Side-chain replacements in an antibody against a KaiB domain

The target was a KaiB domain-containing protein from Alphaproteobacteria.

Target sequence (residues written without a prefix): MSGTPRLRLFVTADSPGSLAARRNLETIMEAIGIGMGEVEIVDVLKNPAAALEADVIVTPALEIVRNDRRLLIAGRLDDMDAVRARLE

Starting antibody Fv (heavy chain H: and light chain L:, each numbered sequentially): VH: QVQLVQSGAEVKKPGSSVKVSCKASGGTFRSYTISWVRQAPGQGLEWMGGIILLFDMANYAQKFQGRVTITADESTSTAYMELSSLRSEDTAVYYCARDDLDVNAFDFWGQGTLVTVSS VL: DIVMTQSPDSLAVSLGERATINCKSSQSLDDGIIVQSMLAWYQQKPGQPPKLLIYWASIRASGVPDRFSGSGSGTDFTLTISSLQAEDVAVYYCQQRSYKLYTFGQGTKVEIK

Predicted complex (target, then binder):
Amino acid sequence: MSGTPRLRLFVTADSPGSLAARRNLETIMEAIGIGMGEVEIVDVLKNPAAALEADVIVTPALEIVRNDRRLLIAGRLDDMDAVRARLE
Amino acid sequence: QVQLVQSGAEVKKPGSSVKVSCKASGGTFRSYTISWVRQAPGQGLEWMGGIILLFDMANYAQKFQGRVTITADESTSTAYMELSSLRSEDTAVYYCARDDLDVNAFDFWGQGTLVTVSS
Amino acid sequence: DIVMTQSPDSLAVSLGERATINCKSSQSLDDGIIVQSMLAWYQQKPGQPPKLLIYWASIRASGVPDRFSGSGSGTDFTLTISSLQAEDVAVYYCQQRSYKLYTFGQGTKVEIK
């Protein structure tokens, strides 16, 4: 129940911002010892319904769901320490 | 590489409507948001509305709700803005502008279309 | 709709000096801890479409000189021109891009003092 959050990274194909967010998230996940297999990658071009349901109208965006709380972090995840604090 | 070409200038009478086209080339049109921005002579930029093509979802500034309709045709890569019940204060240059879902900024703009409303 | 208010309306700055333009939104443009607010800055010269300078509040667009920078979050944002050049004489607009609405500030005219 507590601990490992549900993680979704919403992306637009291989666009530069989406690739940057992916690389930054990989670095963050490695630092906290969690594999990227715990992250669902959602390509909004392939699954627009999932993006709409999550109210994601810009990419990249990281959705973090923990203890029935939802946080959506839009952007390239450049402040990796701040993102990591939300995941730990 | 992305290019937006708008239809030509128009002269209209009060009470009529105008429909301006914006043809896109380059890039992946489905991933675009196309917005319409107007600028009256000597005035600032005014966002009128836009369409998120992936979701076929149009949103409008409150000021224009009920008078503006924004649509797109994916087969021709063309967006349209129709403004009805024209008044003299609608005289302006009308721009289309695009971003895609990942850019989130108007990085490409059309050349502008002058619409003159006079009796 | 979210209202964007710029200050000042006009600004005269000597060549090589710092120009600072402020933009305030009527409500927060983010609700996350690290979200770069969905805020853009544009430059417009007479007879031309606007040109993108800054997006995501602080990311400089391609080809934009290093003297342009953006900062801020929440409701308060700033565009800074660290050393004003003659070609920077223009009107500058902020734009919020949150919640499917894309509204502009009223603009700030920058002139050489």
């Amino acid at each position: 129940m507590s601990g490992t959050p549900r993680l979704r990274l919403f992306v637009t194909a291989d666009s530069p911002g989406s690739l940057a967010a992916r690389r930054n998230l990989e670095t963050i996940m490695e630092a906290i010892g969690i594999g990227m297999g715990e992250v669902e990658i959602v390509d909004v071009l392939k699954n627009p319904a999932a993006a709409l349901e999550a109210d994601v109208i810009v990419t990249p965006a990281l959705e973090i769901v923990r203890n029935d709380r939802r946080l959506l972090i839009a952007g390239r995840l450049d402040d990796m320490d701040a993102v990591r604090a939300r995941l730990e | 590489q992305v290019q937006l070409v708008q239809s030509g200038a128009e002269v209209k009478k009060p009470g009529s409507s105008v429909k301006v086209s914006c043809k896109a080339s380059g890039g992946t049109f489905r991933s675009y948001t196309i917005s319409w921005v107007r600028q009256a002579p000597g005035q600032g930029l005014e966002w009128m509305g836009g369409i998120i093509l992936l979701f076929d979802m149009a949103n409008y500034a409150q000021k224009f709700q009920g008078r503006v309709t924004i649509t797109a045709d994916e087969s021709t890569s063309t967006a349209y803005m129709e403004l009805s019940s024209l008044r003299s204060e609608d005289t302006a240059v009308y721009y289309c502008a695009r971003d895609d879902l990942d850019v989130n900024a108007f990085d490409f703009w059309g050349q502008g279309t002058l619409v003159t409303v006079s009796s | 709709d979210i209202v964007m208010t710029q200050s000042p309306d006009s600004l005269a700055v000597s060549l090589g000096e710092r120009a600072t333009i402020n933009c305030k939104s009527s409500q927060s443009l983010d609700d996350g801890i690290i979200v770069q607010s969905m805020l853009a800055w544009y430059q417009q010269k007479p007879g031309q479409p606007p040109k993108l300078l800054i997006y995501w509040a602080s990311i400089r667009a391609s080809g934009v000189p290093d003297r342009f920078s953006g900062s801020g979050s929440g409701t308060d944002f700033t565009l800074t021109i660290s050393s004003l050049q003659a070609e920077d004489v223009a009107v500058y607009y902020c734009q919020q891009r949150s919640y499917k609405l894309y509204t502009f500030g009223q603009g700030t005219k920058v002139e050489i003092k």

Nothing was tested in the laboratory, so all structures and binding effects here are predictions.

1. The first round tried H:p.Ile52Trp + H:p.Asp102Leu + L:p.Val35Leu. H:Ile52 rested on Ile57 and L:Val35 on Ile73, while H:Asp102, in CDR-H3, hydrogen-bonded to Ser15, Ser18, Thr59 and the Gly17 and Ser18 backbone. The variant was predicted to bind more weakly than the starting design. The tryptophan still met Ile57, but L:Leu35 lost its hold and H:Leu102 made only nonpolar contact with Thr12 and Ser15. Losing aspartate's hydrogen bonds at the start of a helix probably contributed.

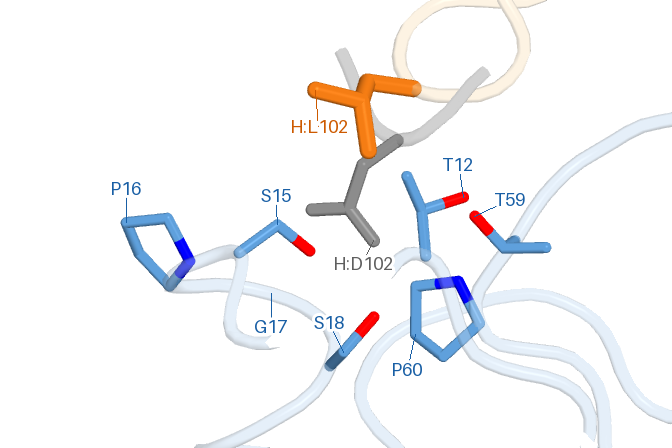
H:p.Asp102Leu near Thr12, Ser15, Ser18 and Thr59, with the old side chain gray, the new one orange and target residues blue. Each close-up shows one of several predicted models, with close polar atoms joined by dashes; a bond that most other predictions lack is treated as absent in the text.

2. H:p.Arg30Trp + H:p.Asp102Gln changed the same aspartate and a CDR-H1 arginine that bonded to the Leu45 backbone. Predicted binding was weaker. The tryptophan found no stable partner, and the glutamine bonded to Ser15 and Ser18 but not to Thr59 or the helix backbone. A neutral amide may suit exposed backbone NH groups less well than a carboxylate, though either replacement could have been responsible.

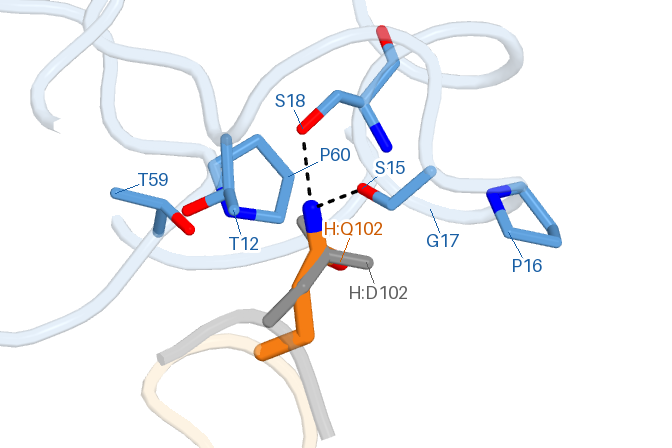
H:p.Asp102Gln beside Ser15, Gly17, Ser18 and Thr59.

3. In H:p.Ser31Ala + L:p.Val35Ile, the serine had only grazed Leu45, and the CDR-L1 valine had leaned on Ile73. The variant was predicted to bind about as tightly as the current lead. The alanine remained peripheral, while the isoleucine also reached Val83, apparently too small a gain to matter.

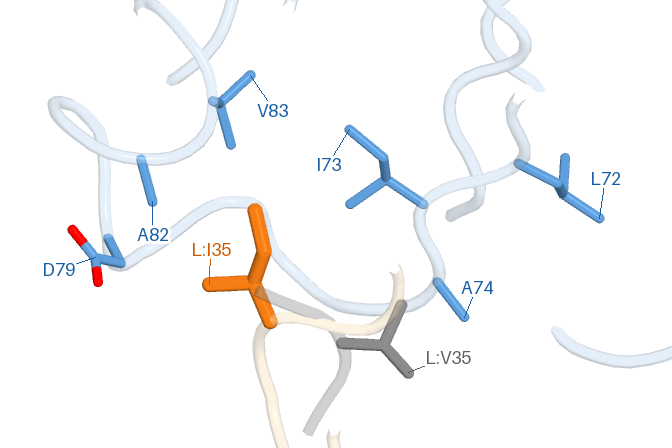
L:p.Val35Ile near Ile73 and Val83.

4. H:p.Phe55Leu replaced a CDR-H2 ring lying against Pro48, Ala51, Leu52 and Ile57. This variant was predicted to bind more weakly. Leucine retained Pro48 and Leu52 but let go of Ala51 and Ile57, suggesting that it was too small to span the hydrophobic patch between helix and loop.

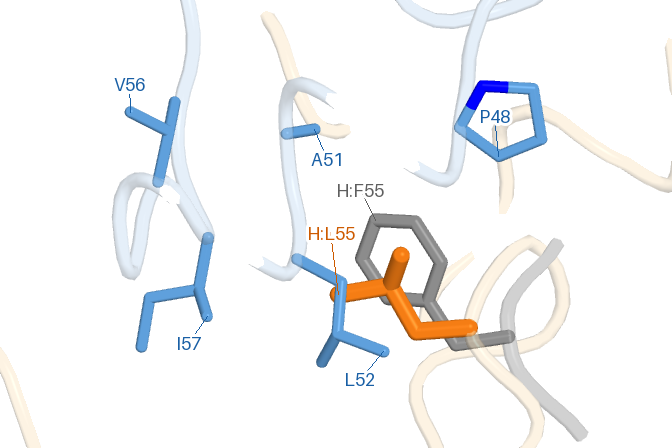
H:p.Phe55Leu among Pro48, Ala51, Leu52 and Ile57.

5. L:p.Ile33Met + L:p.Val35Ile paired the earlier replacement of the valine on Ile73 with one at a residue that just brushed Arg86. Predicted binding hardly moved. The methionine settled on Leu71, and L:Ile35 touched Ile73, Asp79 and Val83. Extra side-chain contact here seemed to add little.

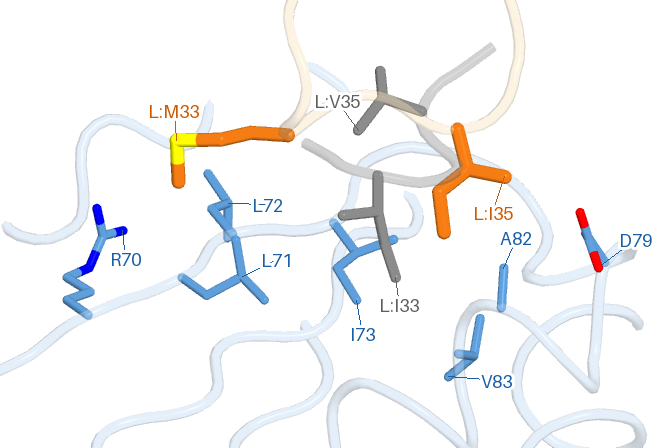
L:p.Val35Ile + L:p.Ile33Met near Leu71, Ile73, Asp79 and Val83.

6. L:p.Ile33Val shortened the isoleucine that skimmed Arg86. The variant was expected to bind much like the current lead, still the starting design. Valine made only glancing contact with Leu72 and Ile73, so this side chain probably bore little load.

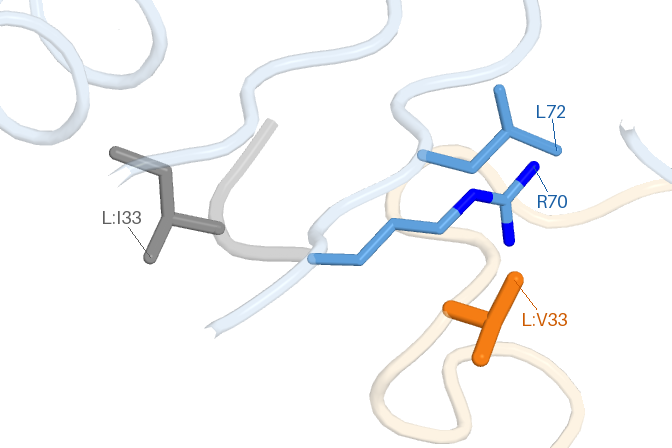
L:p.Ile33Val near Arg70 and Leu72, with the old binder overlaid on the new pose.

7. H:p.Leu101Phe altered a CDR-H3 residue whose contact was a backbone-to-backbone hydrogen bond with Thr59. The variant was predicted to bind more tightly and became the current lead. The ring nestled against Thr12, Val44 and Thr59, and the backbone still bonded to Thr59. Elsewhere, L:Ile34 gained backbone bonds with Leu72 and Ala74, while H:Asp102 gave up some of its bonds. Better filling beside Thr12 and closer pairing with the target's strand likely outweighed that loss.

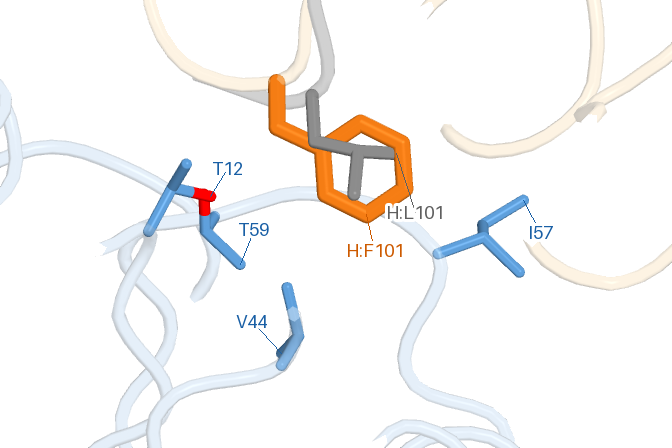
H:p.Leu101Phe among Thr12, Val44, Ile57 and Thr59.

8. Next came L:p.Gly32Arg + L:p.Tyr99Ser + L:p.Lys100Arg. The glycine paired with the Leu72 backbone. In CDR-L3, the tyrosine bonded to the Asp55 backbone, and both it and the lysine lay against Ile57. The combination was predicted to bind more weakly. L:Arg100 formed a salt bridge with Asp55, but the serine scarcely reached Ile57 and L:Arg32 sat near Arg70. Charge repulsion and the missing ring were both plausible causes.

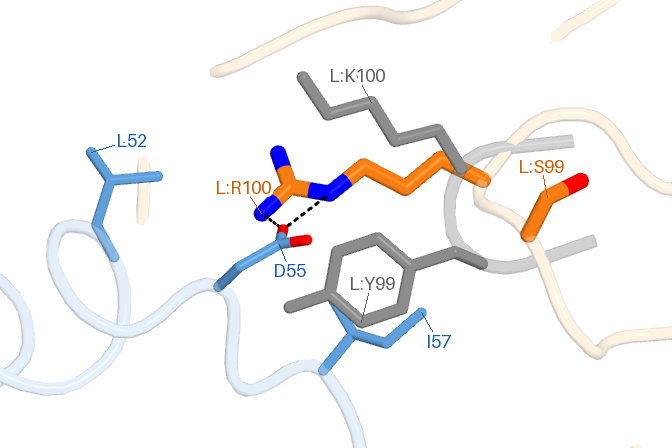
L:p.Tyr99Ser + L:p.Lys100Arg near Asp55 and Ile57, with the old binder overlaid on the new pose.

9. H:p.Phe55Leu was tried again, now alongside H:Phe101, where the old ring still covered Pro48, Ala51, Leu52 and Ile57. Predicted binding was far weaker than the current lead's. Leucine held only Leu52 and Ile57, and H:Phe101 lost its bond to Thr59. In both backgrounds, the smaller side chain seemed unable to cover the whole patch.

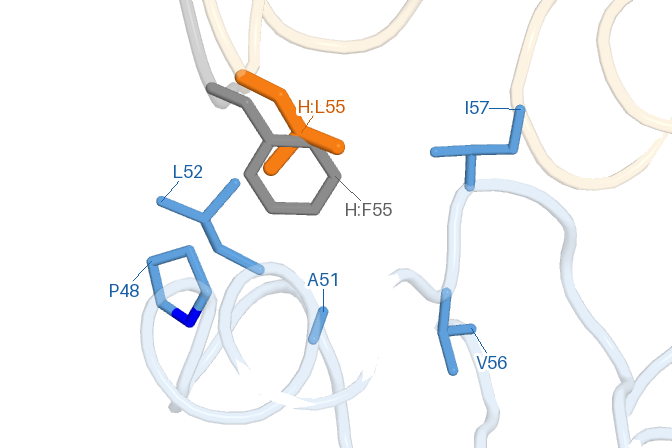
H:p.Phe55Leu beside Pro48, Ala51, Leu52 and Ile57.

10. H:p.Met57Lys + L:p.Ser37Asn changed a CDR-H2 methionine in marginal contact with Leu52 and a CDR-L1 serine with no lasting target contact. Tighter binding was predicted, and both replacements were carried forward. The lysine formed a salt bridge with Asp55, while the asparagine stayed clear of the target. The charge pair was the likelier explanation, although it was never tested alone.

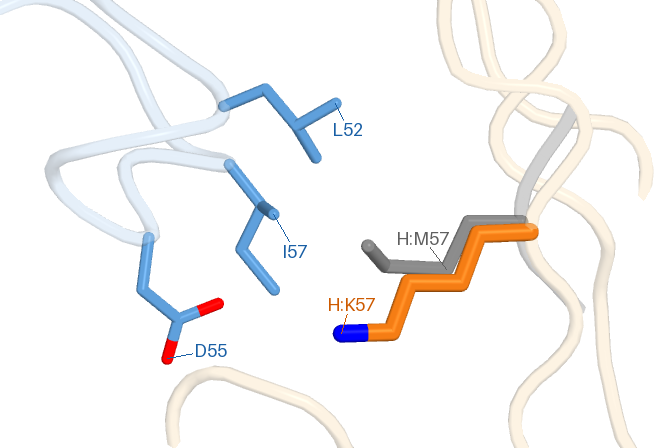
H:p.Met57Lys near Leu52, Asp55 and Ile57.

11. L:p.Arg97Lys + L:p.Tyr99Arg both fell in CDR-L3. The arginine bonded to the Ile57 backbone and touched Val58. The tyrosine by now bonded to the Asp55 and Ile57 backbone and lay against Ile57, Val58, Leu72 and Ala74. The pair was predicted to bind more weakly. Both new side chains made only faint contact, and L:Gly32 and L:Ile34 lost their backbone bonds to Leu72. Flexible, charged side chains probably could not reproduce the fit in this largely nonpolar site.

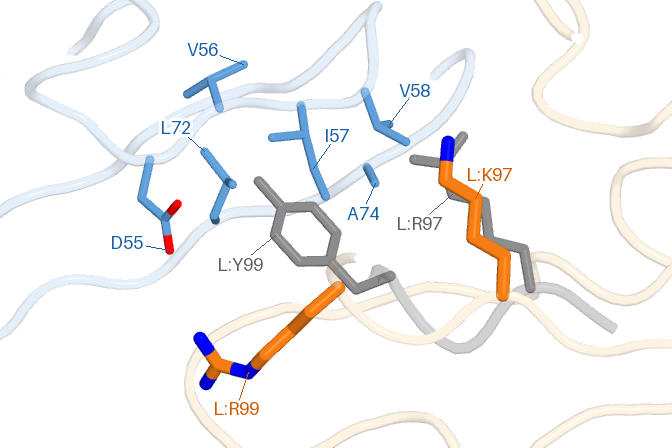
L:p.Tyr99Arg + L:p.Arg97Lys near Asp55, Ile57, Val58, Leu72 and Ala74.

12. L:p.Gly32Asn + L:p.Gln36Glu + L:p.Tyr99Phe involved the same tyrosine, the glycine paired with Leu72, and a glutamine that touched Ile73 and bonded to the Ala74 and Leu77 backbone. Predicted binding was essentially unchanged, and the current lead stayed. The backbone pairings survived, and the glutamate bonded to the backbone of Arg76, Leu77 and Asp78. Phenylalanine lost the hydroxyl's bonds but still covered Ile57, Val58 and Leu72. The ring may matter more than the hydroxyl, unless the glutamate offset a loss.

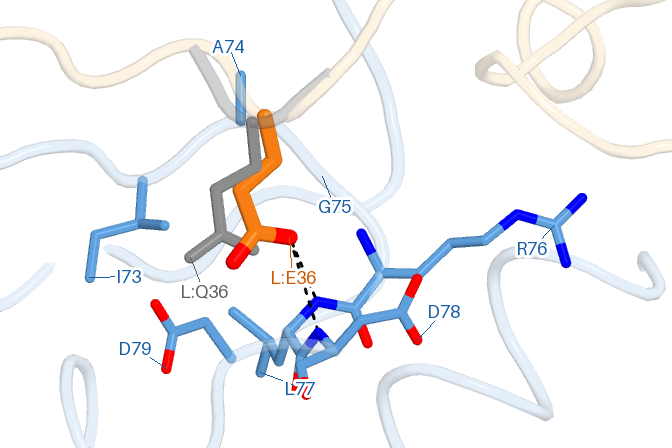
L:p.Gln36Glu beside Ala74, Arg76, Leu77 and Asp78.

13. With H:p.Asn104Val + L:p.Tyr99Val + L:p.Lys100Tyr, the residues replaced were an asparagine bonded to the Thr59 backbone, the tyrosine spanning Ile57 to Ala74, and a lysine that bridged to Asp55 and touched Ile57. This variant was predicted to bind more weakly. The pose shifted: H:Val104 met Val58, L:Val99 kept only Ile57, and L:Tyr100 offered Asp55 a neutral hydrogen bond. Less nonpolar cover and the lost salt bridge may both have counted.

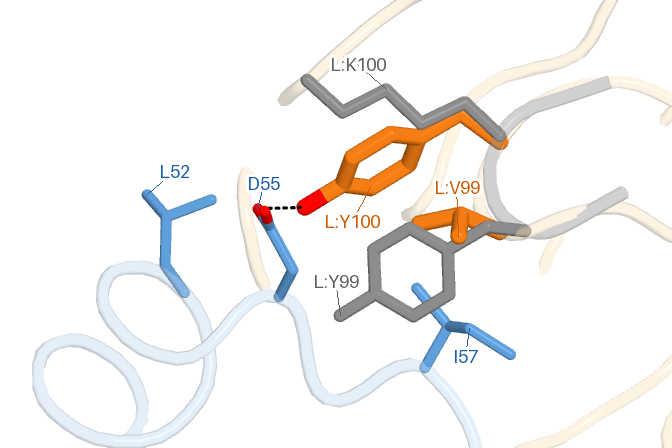
L:p.Tyr99Val + L:p.Lys100Tyr near Asp55 and Ile57, with the old binder overlaid on the new pose.

14. H:p.Val103Lys + L:p.Gly32Glu + L:p.Lys100Arg changed a CDR-H3 valine without a steady target contact, the glycine paired with Leu72, and the lysine bridging to Asp55. The result was predicted to bind more tightly and became the current lead. The contacts did not explain this, since L:Glu32 and L:Arg100 kept the old ones and H:Lys103 made none. Glutamate might complement nearby Arg70, but no salt bridge appeared there and no replacement was isolated.

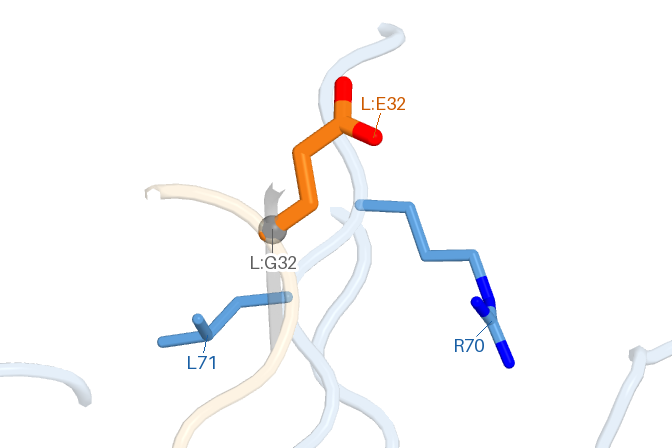
L:p.Gly32Glu near Arg70 and Leu71.

15. H:p.Phe101Tyr added a hydroxyl to the ring lying on Thr12, at the residue whose backbone bonded to Thr59. The variant was predicted to bind far more weakly. Tyrosine only skimmed Thr12, Ile57, Val58 and Thr59, the backbone bond disappeared, and L:Arg97 lost its bond to Ile57. The site probably had no room or polar partner for the hydroxyl.

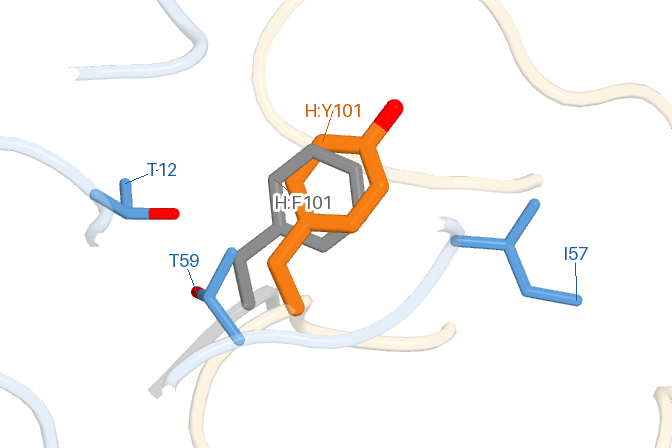
H:p.Phe101Tyr near Thr12, Ile57 and Thr59.

16. L:p.Glu32Ile + L:p.Tyr99Leu + L:p.Arg100Tyr replaced the glutamate paired with Leu72, the tyrosine over Ile57, Val58, Leu72 and Ala74, and the arginine bridging to Asp55. Weaker binding was predicted. L:Ile32 kept the backbone pairing, but leucine reached only Ile57 and Val58, and L:Tyr100 reduced the salt bridge to a hydrogen bond. As in round 13, the losses of ring and charge could not be separated.

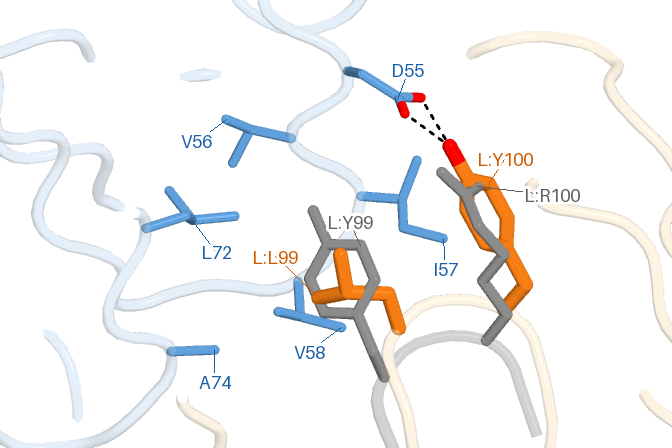
L:p.Tyr99Leu + L:p.Arg100Tyr near Asp55, Ile57, Val58 and Leu72.

The best design overall came from round 14 and carried H:p.Met57Lys + H:p.Leu101Phe + H:p.Val103Lys + L:p.Gly32Glu + L:p.Ser37Asn + L:p.Lys100Arg. It was predicted to bind far more tightly than the starting antibody, with a confidently modelled interface.

Final sequence: VH: QVQLVQSGAEVKKPGSSVKVSCKASGGTFRSYTISWVRQAPGQGLEWMGGIILLFDKANYAQKFQGRVTITADESTSTAYMELSSLRSEDTAVYYCARDDFDKNAFDFWGQGTLVTVSS VL: DIVMTQSPDSLAVSLGERATINCKSSQSLDDEIIVQNMLAWYQQKPGQPPKLLIYWASIRASGVPDRFSGSGSGTDFTLTISSLQAEDVAVYYCQQRSYRLYTFGQGTKVEIK

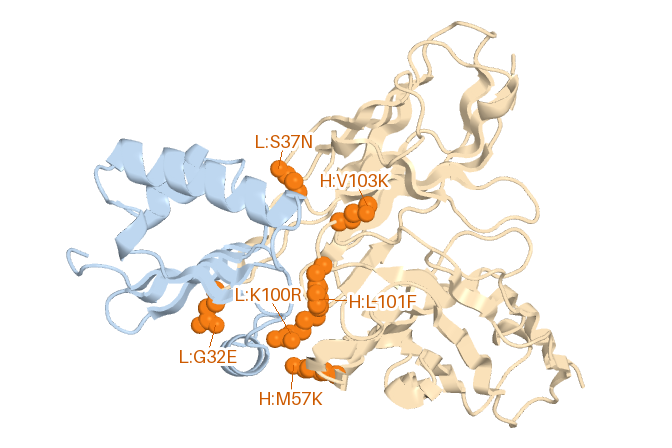
The whole final complex, with the target pale blue, the binder pale orange and side chains that differ from the start as orange spheres.

Against this target, the predictions favored well-fitted aromatic rings. The clearest evidence, from single replacements, was for phenylalanine at H:55, over Pro48, Ala51, Leu52 and Ile57, and at H:101, beside Thr12 and Thr59. Combined replacements pointed to tyrosine or phenylalanine at L:99, over Ile57, Val58 and Leu72.

Around these rings, the predictions tentatively favored positive side chains at H:57 and L:100 for Asp55, aspartate at H:102 by Ser15 and Gly17, and arginine at L:97 for the Ile57 backbone. In the final model, the backbone of L:32, L:34 and L:36 paired with Leu72 and Ala74, a pairing worth preserving, while modest nonpolar changes at L:33 and L:35 had made little difference.

The changes to avoid were leucine at H:55, tyrosine at H:101 and, less certainly, a nonaromatic side chain at L:99, loss of the charge at H:102 or L:100, and a positive charge at L:32 beside Arg70.